Scientist: The binder covers a mostly helical face of the target, a plasmid stabilization protein from Moraxella, where hydrophobic side chains lie among acidic ones. The binder is a 70-residue miniprotein.

The target sequence is: MYTVQASTEFVADFEQIIDDILQNYTQAYAEKIALMLDIQLETLKQSPKIYTTAPFSKNYRRFIIDGKYTAFYKIDEQNHTVILLNIFPSIRDLEVLLK

The starting binder is: MKMTIEEVKEEIKKSMEEISKEKSPEERAKRLSALRKLLNELTAGFSDEDKAEAKFFLLLSFSNNRKEVV

This is the structural model for those sequences.
Amino acid sequence: MYTVQASTEFVADFEQIIDDILQNYTQAYAEKIALMLDIQLETLKQSPKIYTTAPFSKNYRRFIIDGKYTAFYKIDEQNHTVILLNIFPSIRDLEVLLK
Amino acid sequence: MKMTIEEVKEEIKKSMEEISKEKSPEERAKRLSALRKLLNELTAGFSDEDKAEAKFFLLLSFSNNRKEVV
Repeated sequence: MYTVQASTEFVADFEQIIDDILQNYTQAYAEKIALMLDIQLETLKQSPKIYTTAPFSKNYRRFIIDGKYTAFYKIDEQNHTVILLNIFPSIRDLEVLLK
Repeated sequence: MKMTIEEVKEEIKKSMEEISKEKSPEERAKRLSALRKLLNELTAGFSDEDKAEAKFFLLLSFSNNRKEVV
């Protein structure tokens, strides 16, 4: 079973997402997003390779939360650790829609 | 008498459990804001990595409020 470690950059990204939700939506939605992330992290502890690598990076993997946020991670095989790297709003979907 | 990262996480867990019992959404939001301010004080002497770890633990603990409401 793997452990999950969040980089300082991931935590800053996630805090910004939570703050944006609290500012622009509801606390209940922030709690939902936190729950969905927590569920994904538990899945990664047991199945770190469940998500495929990105086409341009053999070491980076990603998953989507609620169809709105994309999280990136890598696997440190030597230490049996999933390292969370960044989490962003799925900007690409918005950019495609705005074309 | 500084708290360790593990002691801070336990304090967060206890505080979130008490907050989850509050039925008023407005009062929960006030208590969560106060808890976030308290975390900053409790971790002021921590390394950047330990500050981030404690903050992540708190932010993920928002899920506990969702679970308790269900």

Colleague: All structures and outcomes here come from computation, not experiment. The binder's third helix supplies most contacts, with F56 among hydrophobic target residues, while R36 on its second helix pairs with target E15 and D19. Each step is compared with the parent sequence, the best design so far, and only improvements are carried forward.

Scientist: How does L60->R/N65->K affect recognition of the target?

Colleague: Predicted recognition suffers. On the third helix, R60 forms a salt bridge with target D38 but gives up leucine's packing against target L37, and K65 loses asparagine's hydrogen bond to target E31. The new charge pair apparently cannot cover those losses.

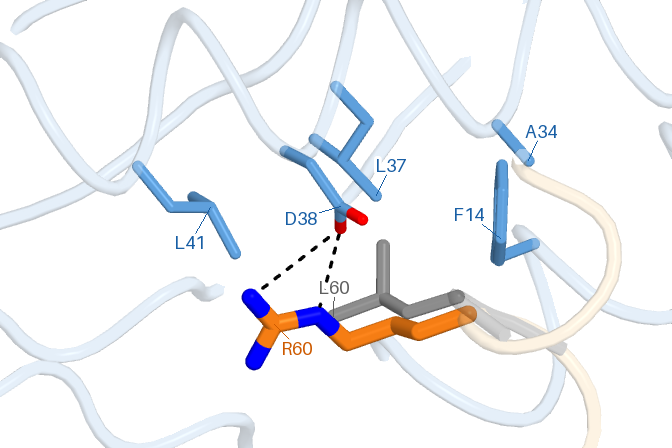
L60->R near target L37 and D38, with the old side chain gray, the new one orange and target residues blue. In every panel, a dashed line is a polar contact in that particular model; the text follows the consensus of the predictions, so the two can differ.

Scientist: Imagine a version differing only by R36->N/L60->E/K67->M. How would its affinity compare?

Colleague: Predicted affinity is far lower, and no reliable binding arrangement emerges. Asparagine cannot reproduce R36's salt bridges, and E60 would put an acid beside target D38. Either could hurt; loop residue K67 has no steady contact to lose.

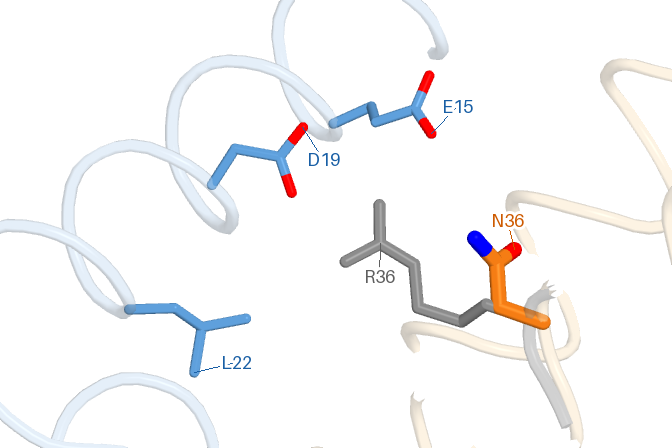
R36->N overlaid on the parent's pose, near target E15, D19 and L22.

Scientist: Is N40->K/F62->M/R66->Y worth pursuing?

Colleague: Yes, it is predicted to bind better and becomes the parent sequence. Flexible M62 keeps phenylalanine's contacts with target I18 and E31 and adds A30. Y66 still lies against target E31 and K32, trading L35 for A28. Position 40 stays out of contact. Removing a positive charge beside target K32 may help, but no mutation is isolated.

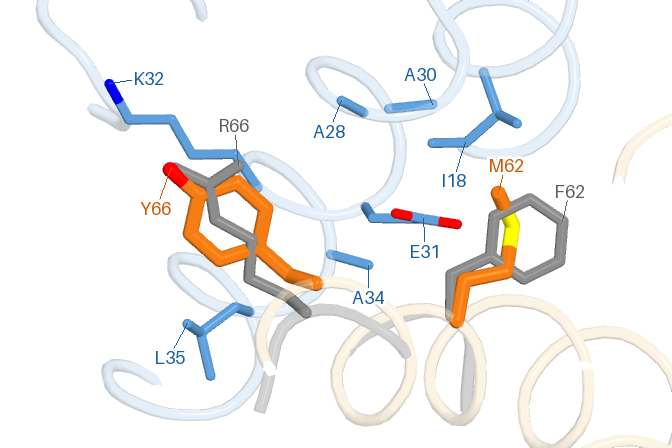
F62->M/R66->Y among target I18, A28, A30, E31 and K32.

Scientist: Following R28->K/V69->W, how does the binder compare with the parent sequence?

Colleague: It binds far worse in the prediction. In the parent, R28 on the second helix forms a salt bridge with target E31. Lysine keeps the charge but loses the contact, perhaps lacking arginine's reach. W69, in the tail, finds no steady partner.

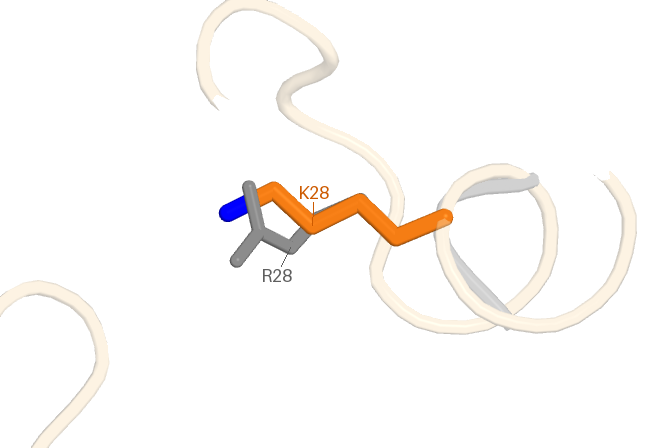
R28->K, with the old binder overlaid on the new pose.

Scientist: Does E49->I/M62->P make the binder stick better?

Colleague: No, predicted binding is much worse, with no dependable placement. E49 only grazes target T8, so suspicion falls on proline, which removes methionine's packing and probably distorts the third helix.

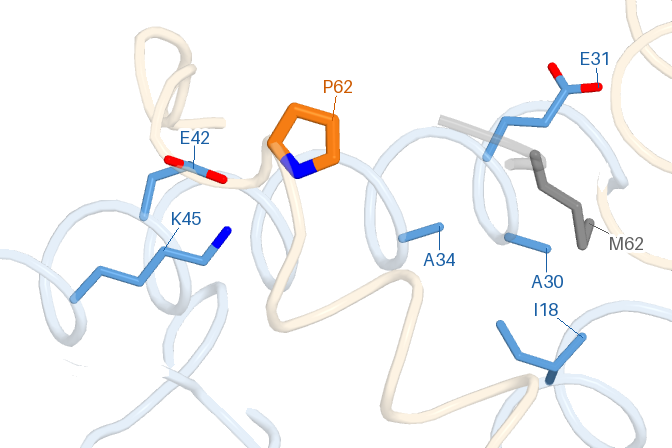
M62->P overlaid on the parent's pose, near target I18, A30 and E31.

Scientist: If we introduce P25->E/N65->V, should we expect improvement?

Colleague: Yes, improvement is expected, and both mutations carry forward. P25, at the start of the second helix, has no steady contact, whereas E25 hydrogen-bonds to the backbone of target Q27 and rests against Q27 and A28. V65 packs against target E31 as asparagine does. Binder K67 also gains a salt bridge to target D38. A new anchor at this edge plausibly contributes.

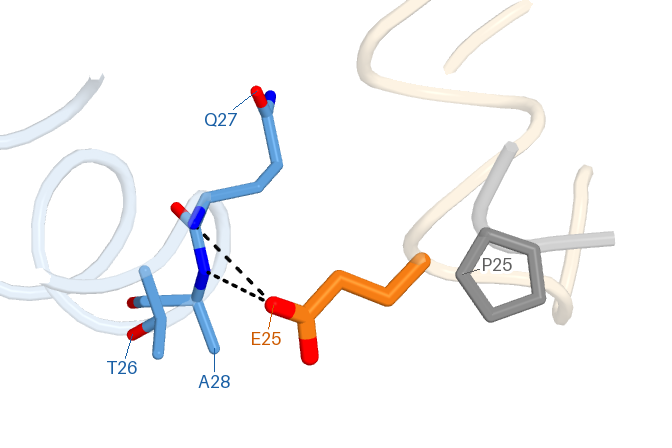
P25->E beside target T26, Q27 and A28.

Scientist: What does E25->A/S63->G do to recognition?

Colleague: Modelled recognition declines. Alanine cannot make glutamate's hydrogen bond to target Q27. On the third helix, glycine loses most of serine's contact with target A34 and L35, and may loosen the helix. The K67 salt bridge also disappears.

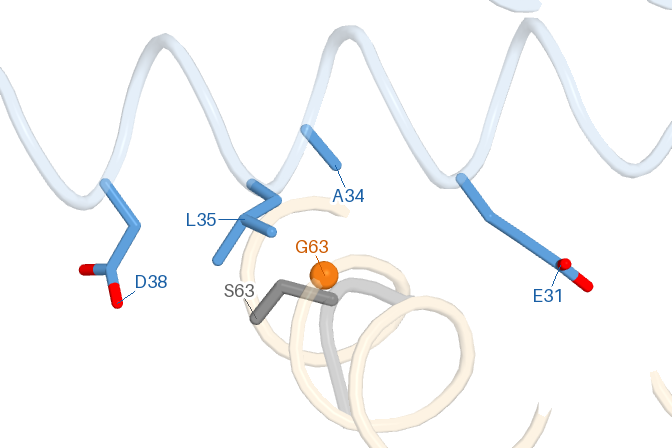
S63->G facing target E31, A34, L35 and D38.

Scientist: Suppose the only difference is E25->P/S63->T. What happens to affinity?

Colleague: Computed affinity is much lower. Restoring proline removes the hydrogen bond to target Q27. T63 touches target L35 and D38 instead of A34 and L35, and K67 again loses its salt bridge. Threonine's branch may fit poorly here, though the proline could also be responsible.

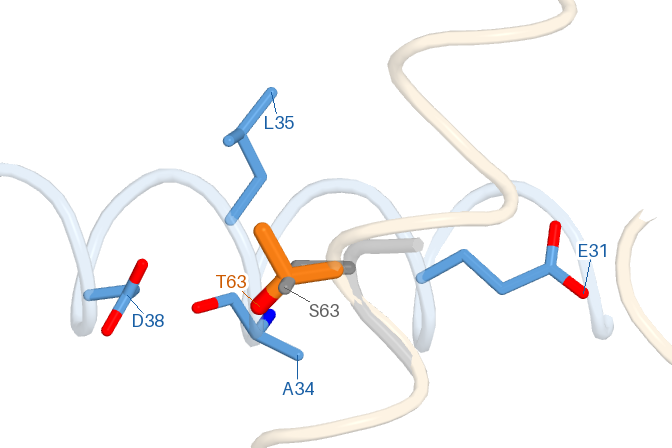
S63->T facing target E31, A34, L35 and D38.

Scientist: Is K55->M/M62->I worth taking further?

Colleague: No, it is predicted to bind far worse, without a credible docked arrangement. K55, on the third helix, both packs against target V11 and pairs with E15; methionine could manage only the packing. Branched isoleucine may also fit less easily than M62 against target A30 and E31.

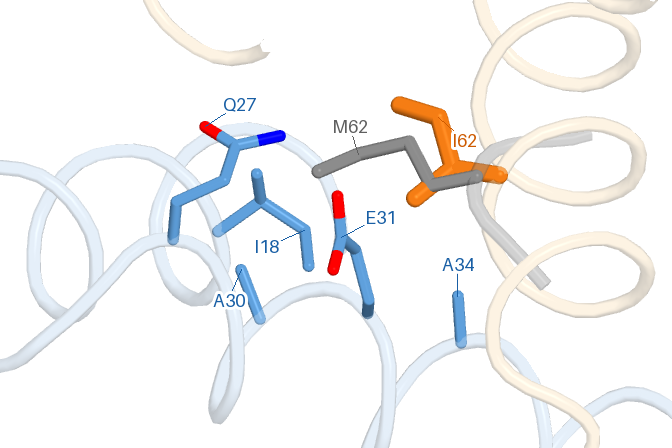
M62->I overlaid on the parent's pose, near target I18, A30 and E31.

Scientist: After A29->V/R36->L, where does binding stand?

Colleague: Far below the parent sequence, by prediction. On the second helix, V29 touches target Q27 just as alanine does, but L36 loses both salt bridges to target E15 and D19. Leaving those acids without arginine is the likelier cause.

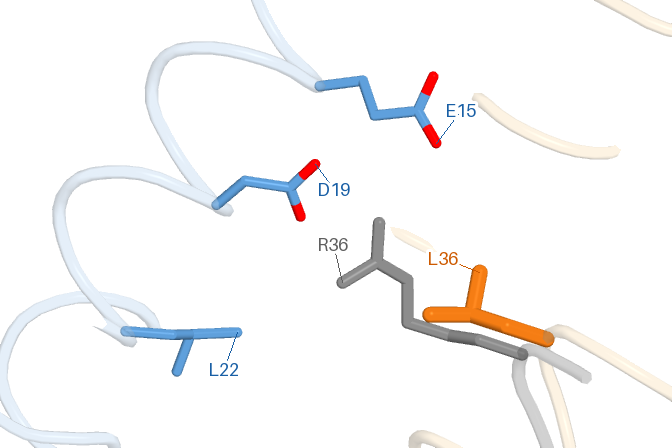
R36->L near target E15, D19 and L22.

Scientist: Does A29->L/S63->G/Y66->R tighten binding?

Colleague: No, modelled binding weakens greatly. L29 adds a backbone hydrogen bond to target Q27, and R66 keeps tyrosine's bond to the backbone of target A28. However, R66 loses target L35 and G63 only brushes A34 and L35, so thinner packing there may explain the decline.

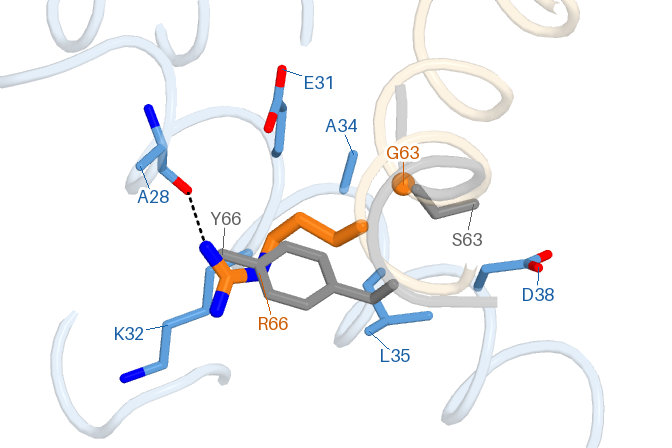
Y66->R/S63->G near target A28, E31, K32, A34 and L35.

Scientist: Should we expect a gain from E17->I/E22->D?

Colleague: Yes, a gain is expected, making this the parent sequence. Position 17 lies in the first helix and 22 in the following loop. Neither steadily touches the target before or after, so contacts don't explain the result.

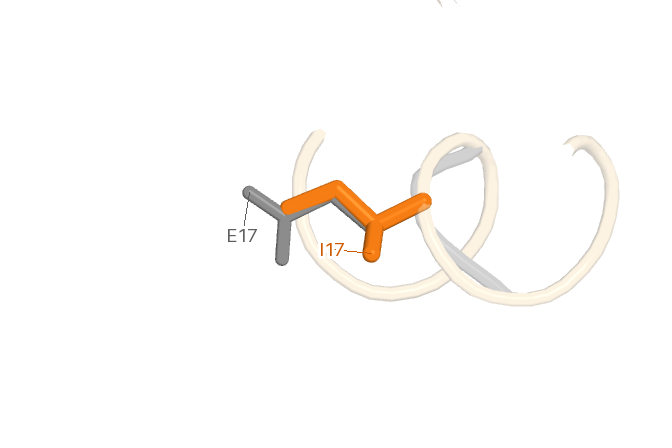
E17->I, with no target residue close enough to be drawn.

Scientist: How is recognition affected by E25->T/A29->E/E49->S?

Colleague: Predicted recognition suffers badly. Threonine, perhaps too short, loses E25's hydrogen bonds, which in this parent reach the backbone of both target Q27 and A28. E29 still touches target Q27, and S49 still only skims T8. The salt bridges from binder R28 and K67 vanish too, suggesting a wider disturbance.

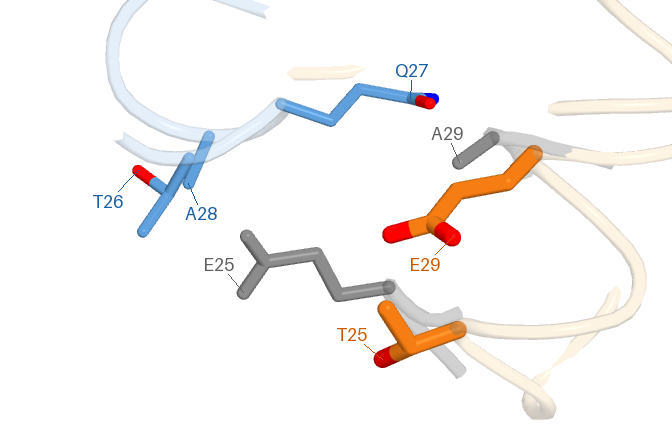
E25->T/A29->E beside target T26, Q27 and A28.

Scientist: Picture a version with just R36->L/F56->R. How does its affinity compare?

Colleague: It is predicted to be far lower, with no trustworthy placement. F56 fills a pocket lined by target A6, F10, V11, F14, L37 and L41, where burying a charge should be costly. The R36 salt bridges are removed too, so the two effects cannot be separated.

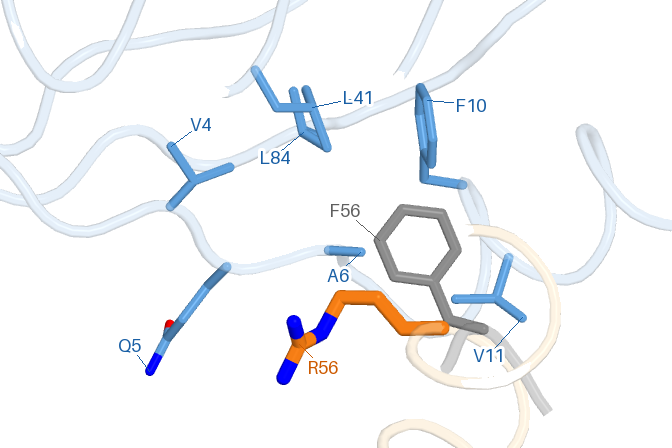
F56->R overlaid on the parent's pose, near target A6, F10, V11 and L41.

Scientist: Does R28->E/R36->T merit pursuing?

Colleague: No, computed binding is far worse, and the arrangement is uncertain. Both arginines on the second helix lose their charge pairing: E28 would probably repel target E31, and threonine is short and neutral opposite target E15 and D19.

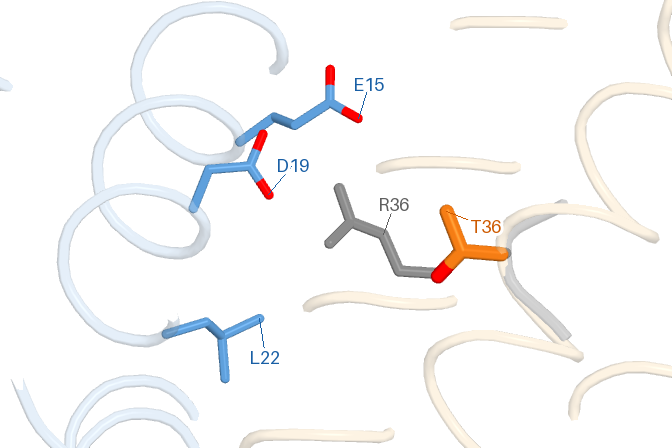
R36->T overlaid on the parent's pose, near target E15, D19 and L22.

Scientist: With R36->I/L59->Y, how does it bind relative to the parent sequence?

Colleague: Much worse, in the model. On the third helix, Y59 keeps leucine's contacts with target F14 and E15, adds I18 and hydrogen-bonds to E15. But I36 has no steady contact, and binder E25 loses its packing. Tyrosine's additions apparently cannot replace the salt bridges.

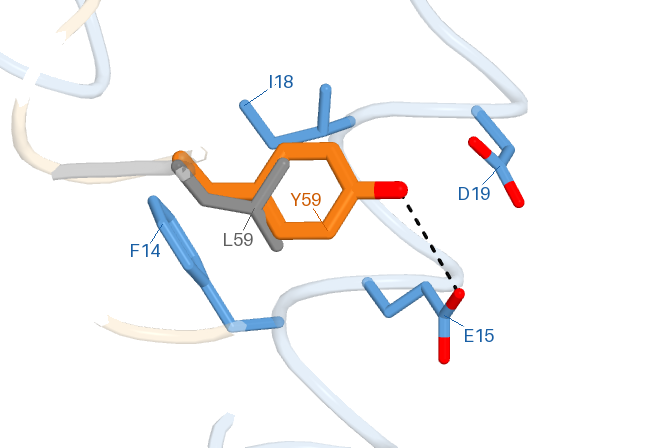
L59->Y against target F14, E15, I18 and D19.

Scientist: Does R28->N/D48->L help it stick?

Colleague: No, predicted binding falls sharply, with no convincing fit. D48, on the third helix, hardly reaches target T8. The likelier problem is that short, neutral asparagine cannot replace R28's salt bridge to target E31.

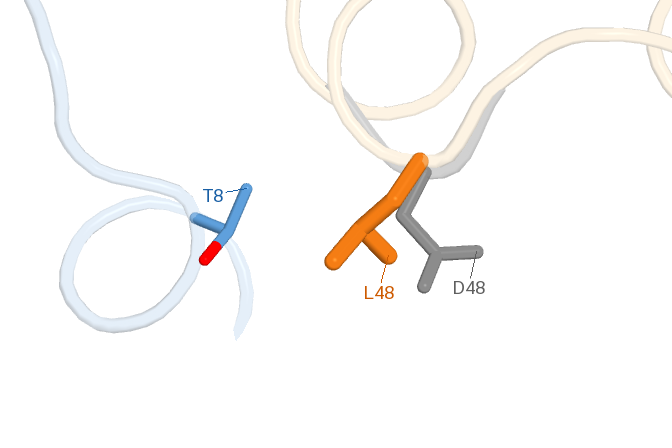
D48->L overlaid on the parent's pose, near target T8.

Scientist: Would R28->K/A52->T/V65->I be an improvement?

Colleague: No, expect a large decline. Lysine again fails to hold target E31, and binder E25 loses its hydrogen bonds. On the third helix, T52 keeps alanine's contact with target V11 but loses T8, while I65 touches target E31 as valine does. Both lysine variants suggest that charge alone is insufficient at 28.

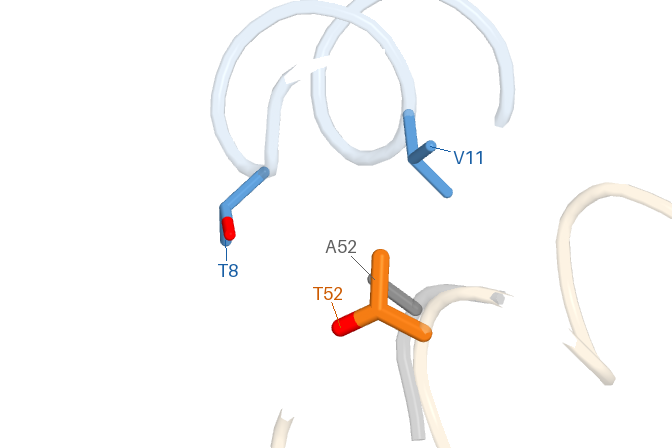
A52->T beside target T8 and V11.

Scientist: And the effect of E25->R/R36->T/Y66->F on recognition?

Colleague: Predicted recognition is far poorer, with no reliable placement. R25 cannot accept backbone hydrogen bonds as glutamate does, and T36 cannot form salt bridges to target E15 and D19. F66 retains the ring that lies against target E31, K32 and L35, so it seems the mildest mutation, though it is not tested alone.

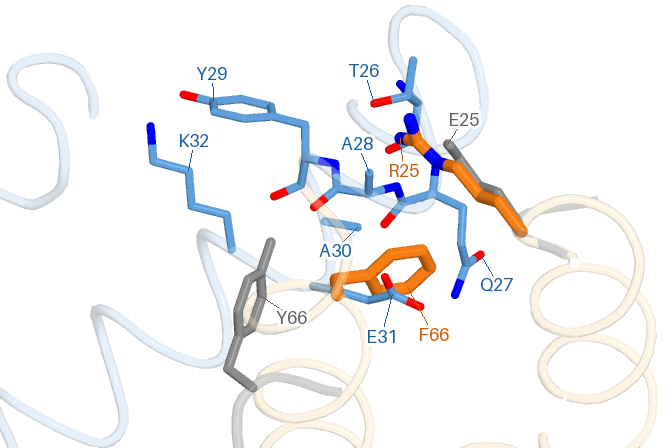
Y66->F/E25->R overlaid on the parent's pose, near target Q27, A28, E31 and K32.

Scientist: Which design is best overall?

Colleague: The one carrying E17->I/E22->D/P25->E/N40->K/F62->M/N65->V/R66->Y. It is predicted to bind far better than the start, with a confidently modelled interface.

Its sequence is: MKMTIEEVKEEIKKSMIEISKDKSEEERAKRLSALRKLLKELTAGFSDEDKAEAKFFLLLSMSNVYKEVV

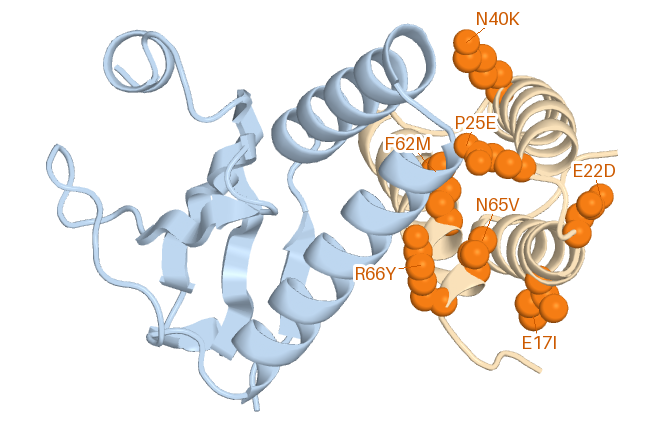
The final complex, with the target pale blue, the binder pale orange and side chains differing from the start as orange spheres.

Scientist: So what does this target want from a binder?

Colleague: The predictions favor a hydrophobic core flanked by positive charges, though every step combines mutations, so individual roles are inferred. Binder F56 fills the pocket around target F10, F14 and L41, supported by A52, L59 and L60. Binder R36 pairs with target E15 and D19, K55 with E15, R28 with E31, and K67 with D38. Every variant replacing R28 or R36 is predicted to bind far worse.

Around target Q27 to L35, they favor glutamate at binder position 25 to hydrogen-bond with the backbone, flexible methionine at 62, small serine at 63, valine at 65 and tyrosine at 66. They argue against charges at binder positions 56 and 60, proline or isoleucine at 62, glycine or threonine at 63, and treating lysine as a substitute for R28.